The target is a fimbrial protein from Microbulbifer.

Target sequence: MKIANFIKIFTLLFVALPFNNALAVGELTCTASADISYSPGLRLFSQQTDISFDVDYSGCTSLTGSTITGGSRSGSFTGSRSCLALPPSGSATIEIYWDNGQTSVVDATTQSTDTAGQTVHLLTGPIISGPFAGLTFSEQLVQASLDLLSCLVAPGVESQTGIGVMEIL

Starting nanobody, numbered sequentially: QVQLVESGGGLVQAGGSLRLSCAASGITSSNIVYGWYRQAPGKERELVAGINESGGKTYYADSVKGRFTISRDNAKNTVYLQMNSLKPEDTAVYYCAAIDFSNGGYDYWGQGTQVTVSS

Structure prediction before any mutation:
């Protein structure tokens, strides 16, 4: 009679603590690294700027045994930008090119915030086709601080890097 | 509340040196850039040298590269401009400025100090 109580106590401890803590969050988790270019560069005044970006995903881990270990997304657009203003929120359809040669399409929204003097970009939305379709894409990038001296003179800030995490939930 | 006070201007012969000082007070932001600007008679004000808050990054106008050095003493909240190999073309009023990126790029200016370089 006393042995059954010890087994129940041990079973609850093993189930509640170790397994919950050992599970990775999401289907896929990657490091994200961004290179962003501005033409013309960012200045103290707002101007129409061509923005191009390349985001690399690396070190991807999966609970489901996916063979995906990396990927990328890239693009370009034009918008009004300065060194002083956060980018506006918006929406975009993005394509993620996986290292296995497959492509996912995401209907994403973008948000930007300023946390502790750094710009943080959140990109989130449903994966609508390709690998992980029906799941949620989430990416958070922290941009490197702008070279504020370059904001004062031509040609302005012409590039910026970012680092963060991408998850598929 | 923010004050910038320049000193160290004066008359110097060509080839001589001067050191300008800018004592800054009342600044509470960490997103500050400091600059030395100059304005000669009949000319537009130009940025001569700039330095970031930490002192780790600097800018120089092409006309002064190799001759002028900007530095900052963080403990004293003071920005310096070491001006060597001075030329008559360097004659101007020199202004210290602080640009606060946390406050919409609001700029603070000193009253200016005259530098005159004679032949």

All structures and binding outcomes here were predicted, not measured.

Trial 1 made N31->I in the binder's CDR1 and K57->N in CDR2, which left predicted affinity about where it started. I31 grazed target A116 and G117 as well as L148, while N57, like the lysine, only brushed target D147 and L149. Binder V33 gained packing on target L152, but neither mutation was kept.

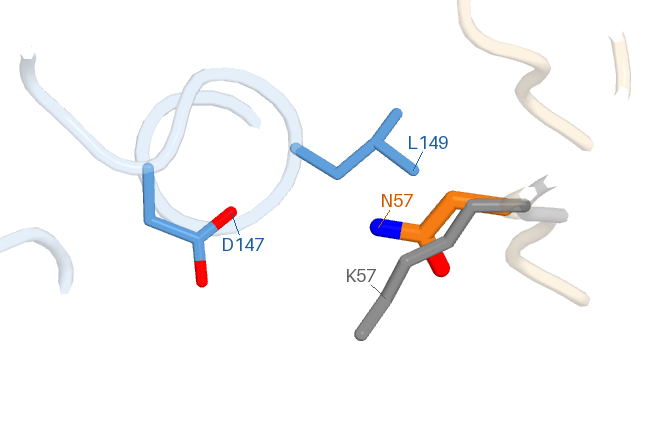
K57->N beside target D147 and L149, with the old binder laid onto the new pose, the old side chain gray, the new one orange and target residues blue. Dashes in these pictures mark polar contacts in a single prediction; some don't hold up in repeat predictions, and the text doesn't count them.

Trial 2 paired N31->R with D107->Y, and predicted binding moved upward. In CDR3, D107 had made no steady contact, whereas Y107 packed against target L44. R31 only skimmed target G117 and L148. Covering a leucine with an aromatic ring seemed the likelier source of the gain, though the mutations were not separated. Both were carried forward.

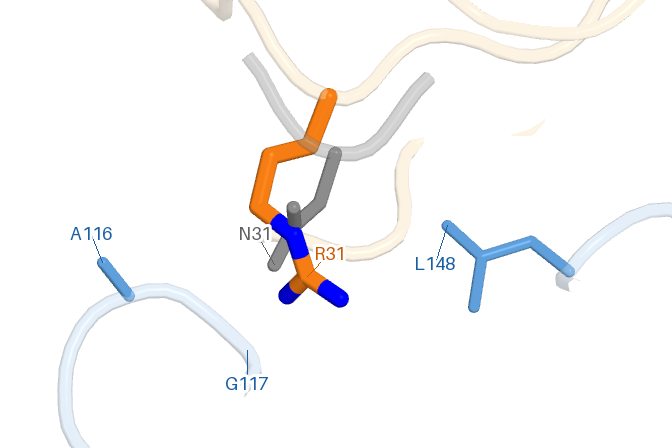
N31->R beside target A116, G117 and L148.

Trial 3 evaluated I99->V with the reversion Y107->D, and the prediction was strongly unfavorable. The shorter V99 packed on target L44 instead of L152, and D107 lost the tyrosine's contact with L44. CDR3 probably covered too little of these two leucines.

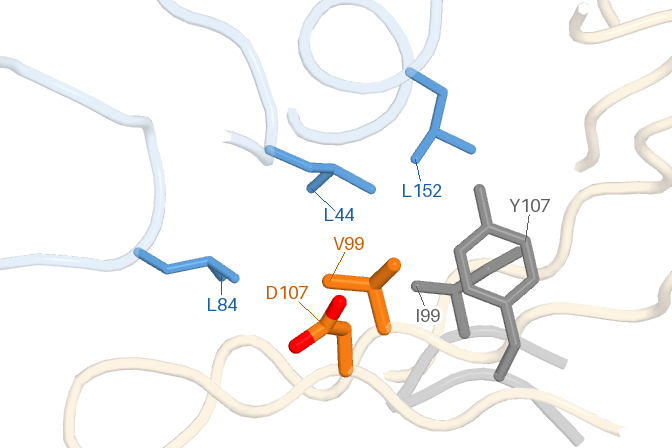
I99->V and Y107->D with target L44, L84 and L152.

In trial 4, the G50->D, N52->D, F101->Y and G104->N variant was predicted to perform far worse than the best design so far. The binder sat differently, with D50 forming a salt bridge to target R43 and resting on target F45. Binder F101 had nestled among target L44, L84, L148 and C151; Y101 met L44, L148 and L152. The new charge pair apparently could not compensate for the rearrangement.

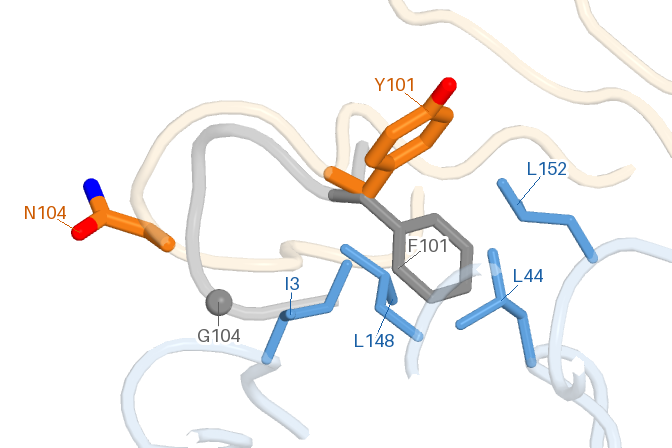
F101->Y and G104->N with target I3, L44, L148 and L152, the old binder laid onto the new pose.

Trial 5 combined I51->Y, T58->W, Y59->I and Y107->E, lowering predicted affinity relative to the best design so far. The larger rings at 51 and 58 still only brushed target L149, while I59 retained packing on target L149 and V153. E107 hardly reached target L44, and binder I99 lost its packing on target L152. Those losses plausibly outweighed binder R31 settling against target G117.

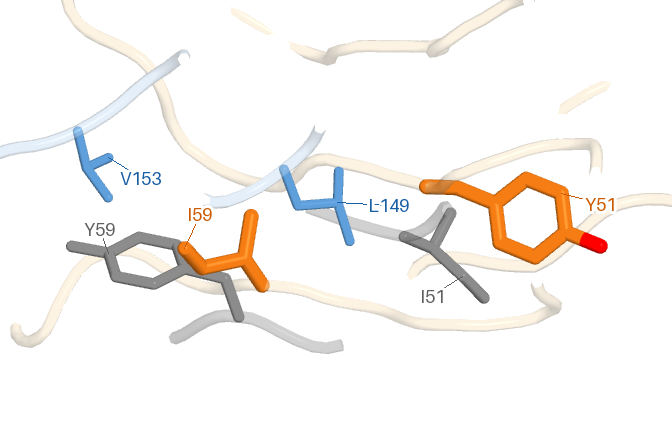
Y59->I and I51->Y near target L149 and V153.

Trial 6 tried F101->H and G104->I, and predicted binding fell sharply. No reliable pose emerged, so the new contacts were unknown. Histidine may have been too polar for the hydrophobic site F101 had filled, or isoleucine too bulky where G104 had skimmed target L84.

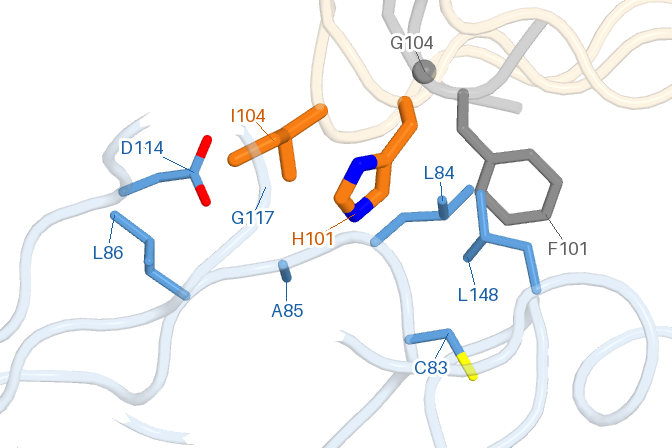
F101->H and G104->I with target residues including L84, G117 and L148.

Trial 7 assessed T58->I and Y107->F, and the computed call was neutral. Position 58 stayed at the fringe of target L149, and F107 packed on target L44 as tyrosine had, suggesting that the ring mattered more than the hydroxyl. The trial 2 design remained the best design so far.

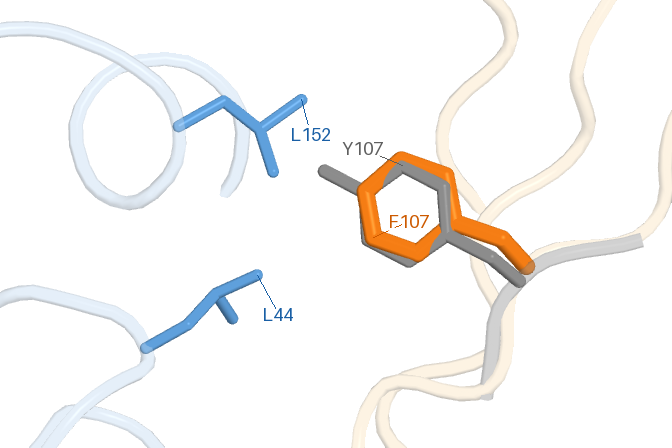
Y107->F beside target L44 and L152.

In trial 8, the N52->S and I99->E variant did far worse in predicted binding than the best design so far. It could not be placed with confidence. N52 had only grazed target L149, but I99 had packed on target L152, so putting a charge against that leucine was a plausible cause.

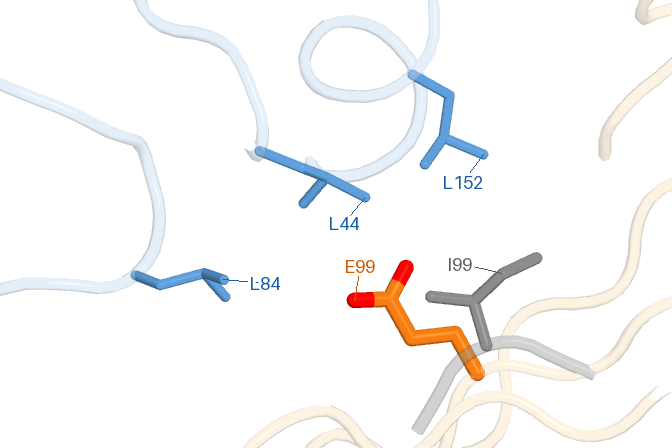
I99->E with target L44, L84 and L152, the variant laid onto the earlier pose.

Trial 9 introduced R31->Y, I51->V, E53->Y and F101->L, which greatly lowered predicted affinity and gave no trustworthy pose. Leucine might not have filled the space of the F101 ring, and E53 had been packing on target L148, but the four mutations could not be disentangled.

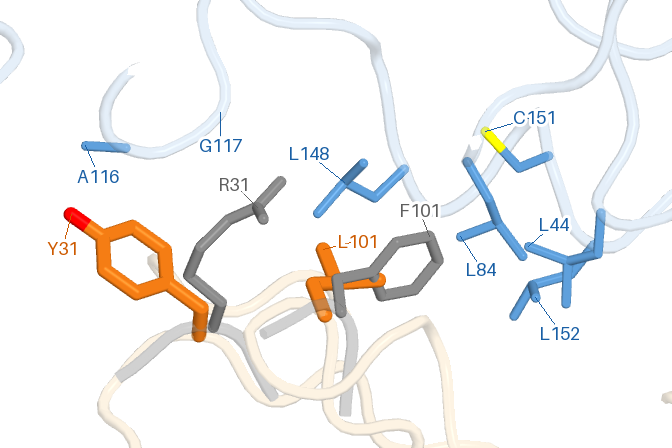
F101->L and R31->Y with target residues including L44, G117 and L148, the variant laid onto the earlier pose.

Trial 10 made N52->K and Y59->F, and the direction for predicted binding was steeply downward. K52 packed on target L149, which asparagine had only brushed. F59 kept target V153 but lost L149, and binder F101 lost target L84. Crowding by lysine or the missing hydroxyl may have contributed, although these modest shifts did not fully explain the drop.

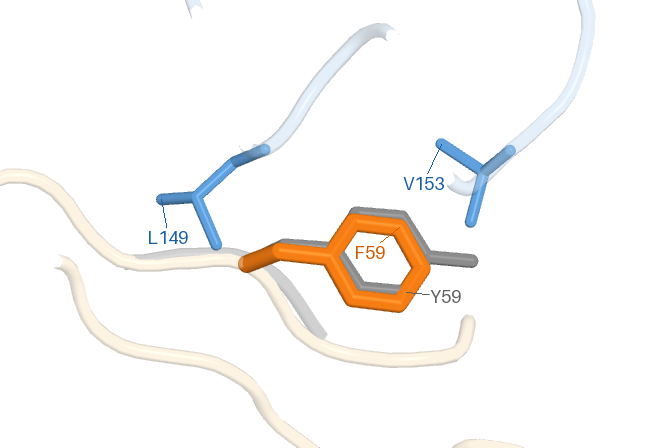
Y59->F beside target L149 and V153.

Trial 11 tested G50->V and K57->Y, and the prediction was very unfavorable, with no dependable pose. Both original residues had lightly touched target L149, and K57 also target D147. Valine may have taken up room that glycine left free, while tyrosine removed a positive charge near the aspartate.

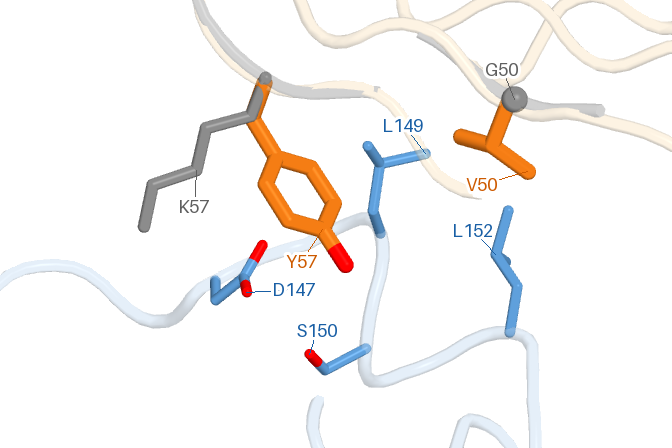
K57->Y and G50->V with target D147, L149, S150 and L152, the variant laid onto the earlier pose.

In trial 12, the G55->K and S102->D variant was predicted to bind better than the best design so far. Neither position had made steady contact before. K55 now just reached target S145, and D102 still had no steady partner, so the contacts did not explain the gain. Both mutations were kept.

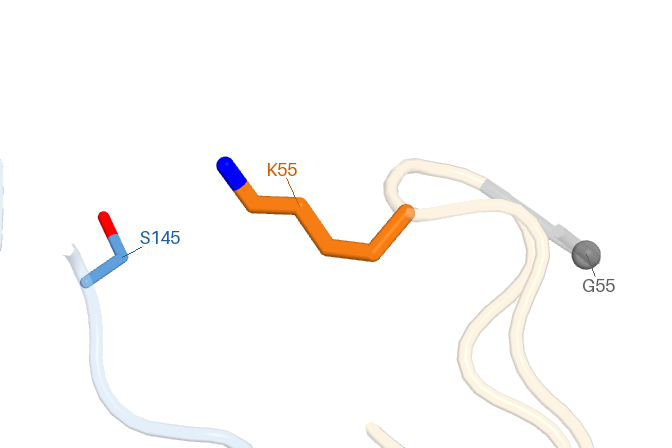
G55->K near target S145, the old binder laid onto the new pose.

Trial 13 applied N52->G, T58->V, F101->Y and Y107->L, which put predicted affinity far below the new baseline. No credible pose resulted. In the parent, N52 had packed on target L149, Y107 on target L44, and F101 on target L44, L84, L148, C151 and L152. Trimming side chains and adding a hydroxyl to that nonpolar cluster could each have hurt.

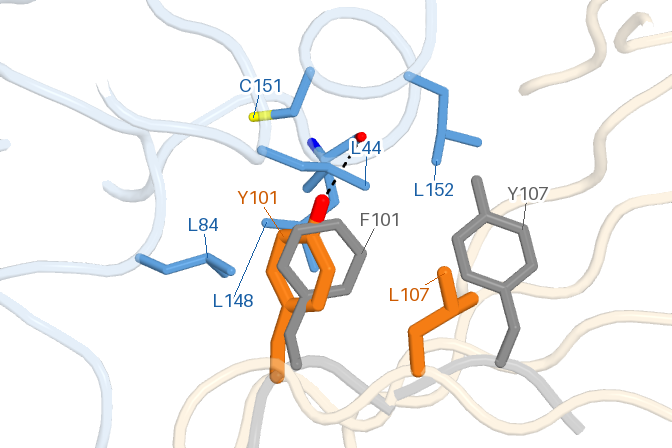
F101->Y and Y107->L with target L44, L84, L148, C151 and L152.

Trial 14 brought in V33->T, I51->L, K57->H and Y107->F, and predicted binding went well down. H57 gained a hydrogen bond to target D147 and packing on target L149, but T33 lost valine's contact with target L148, and binder F101 lost target C151 and L152. With F107 tolerated earlier and L51 still peripheral, the polar threonine was a reasonable, unproven suspect.

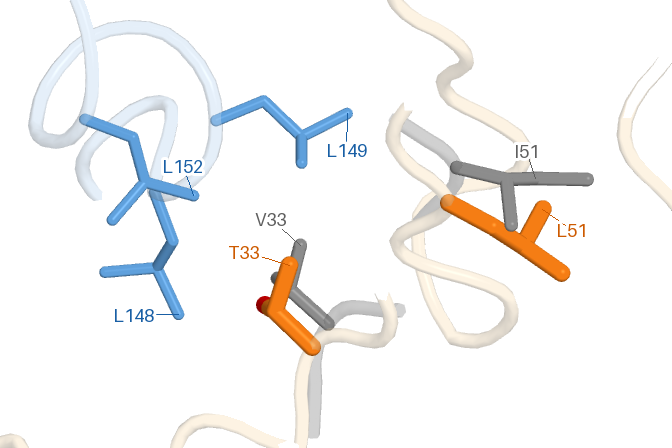
V33->T and I51->L beside target L148, L149 and L152.

Trial 15 evaluated S30->T, I51->V, N52->D and E53->A, and the computed call was favorable. Positions 30 and 53 had no steady contact before or after, and V51 stayed marginal. D52 gave up packing on target L149, only brushing it and L148. Meanwhile, binder V33 gained target L152, and binder K57 packed on target D147 and L149, with a salt bridge to D147. The benefit may therefore have come through neighbors seating better. All four mutations were kept.

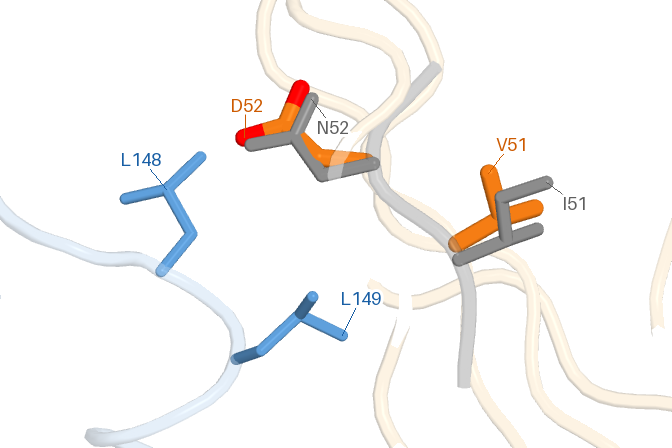
N52->D and I51->V near target L148 and L149.

That design was the best overall, carrying S30->T, N31->R, I51->V, N52->D, E53->A, G55->K, S102->D and D107->Y. It was predicted to bind far better than the start, with moderate confidence in the interface.

Final sequence: QVQLVESGGGLVQAGGSLRLSCAASGITSTRIVYGWYRQAPGKERELVAGVDASKGKTYYADSVKGRFTISRDNAKNTVYLQMNSLKPEDTAVYYCAAIDFDNGGYYYWGQGTQVTVSS

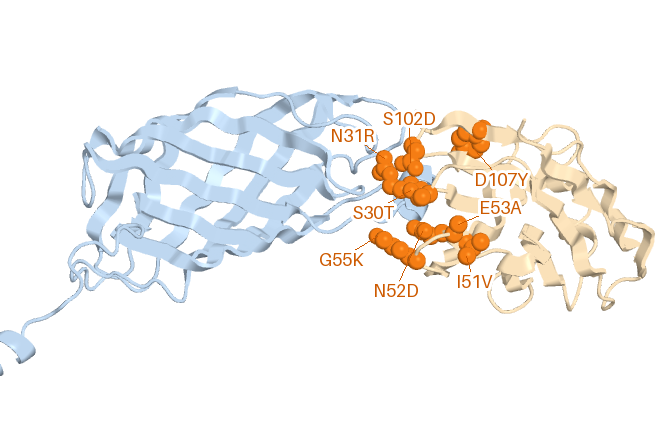
The final complex, with the target pale blue, the binder pale orange and side chains that differ from the start as orange spheres.

The predictions favored hydrophobic cover for the target's helical L148, L149, C151 and L152 and its loop residues L44 and V153. On the binder, that meant phenylalanine at 101, aliphatic V33 and I99, Y59, and an aromatic ring at 107, either tyrosine or phenylalanine. Framework L47, never varied, also lay against target L152. At the rim, binder K57 supplied a positive charge for target D147, and binder R31 rested on target G117.

The predictions disfavored variants that replaced binder F101, shortened I99, put acids at 99 or 107, made 33 polar, or enlarged G50. Since every trial combined mutations, these preferences are inferences, but they point toward preserving the nonpolar core and exploring around its edge.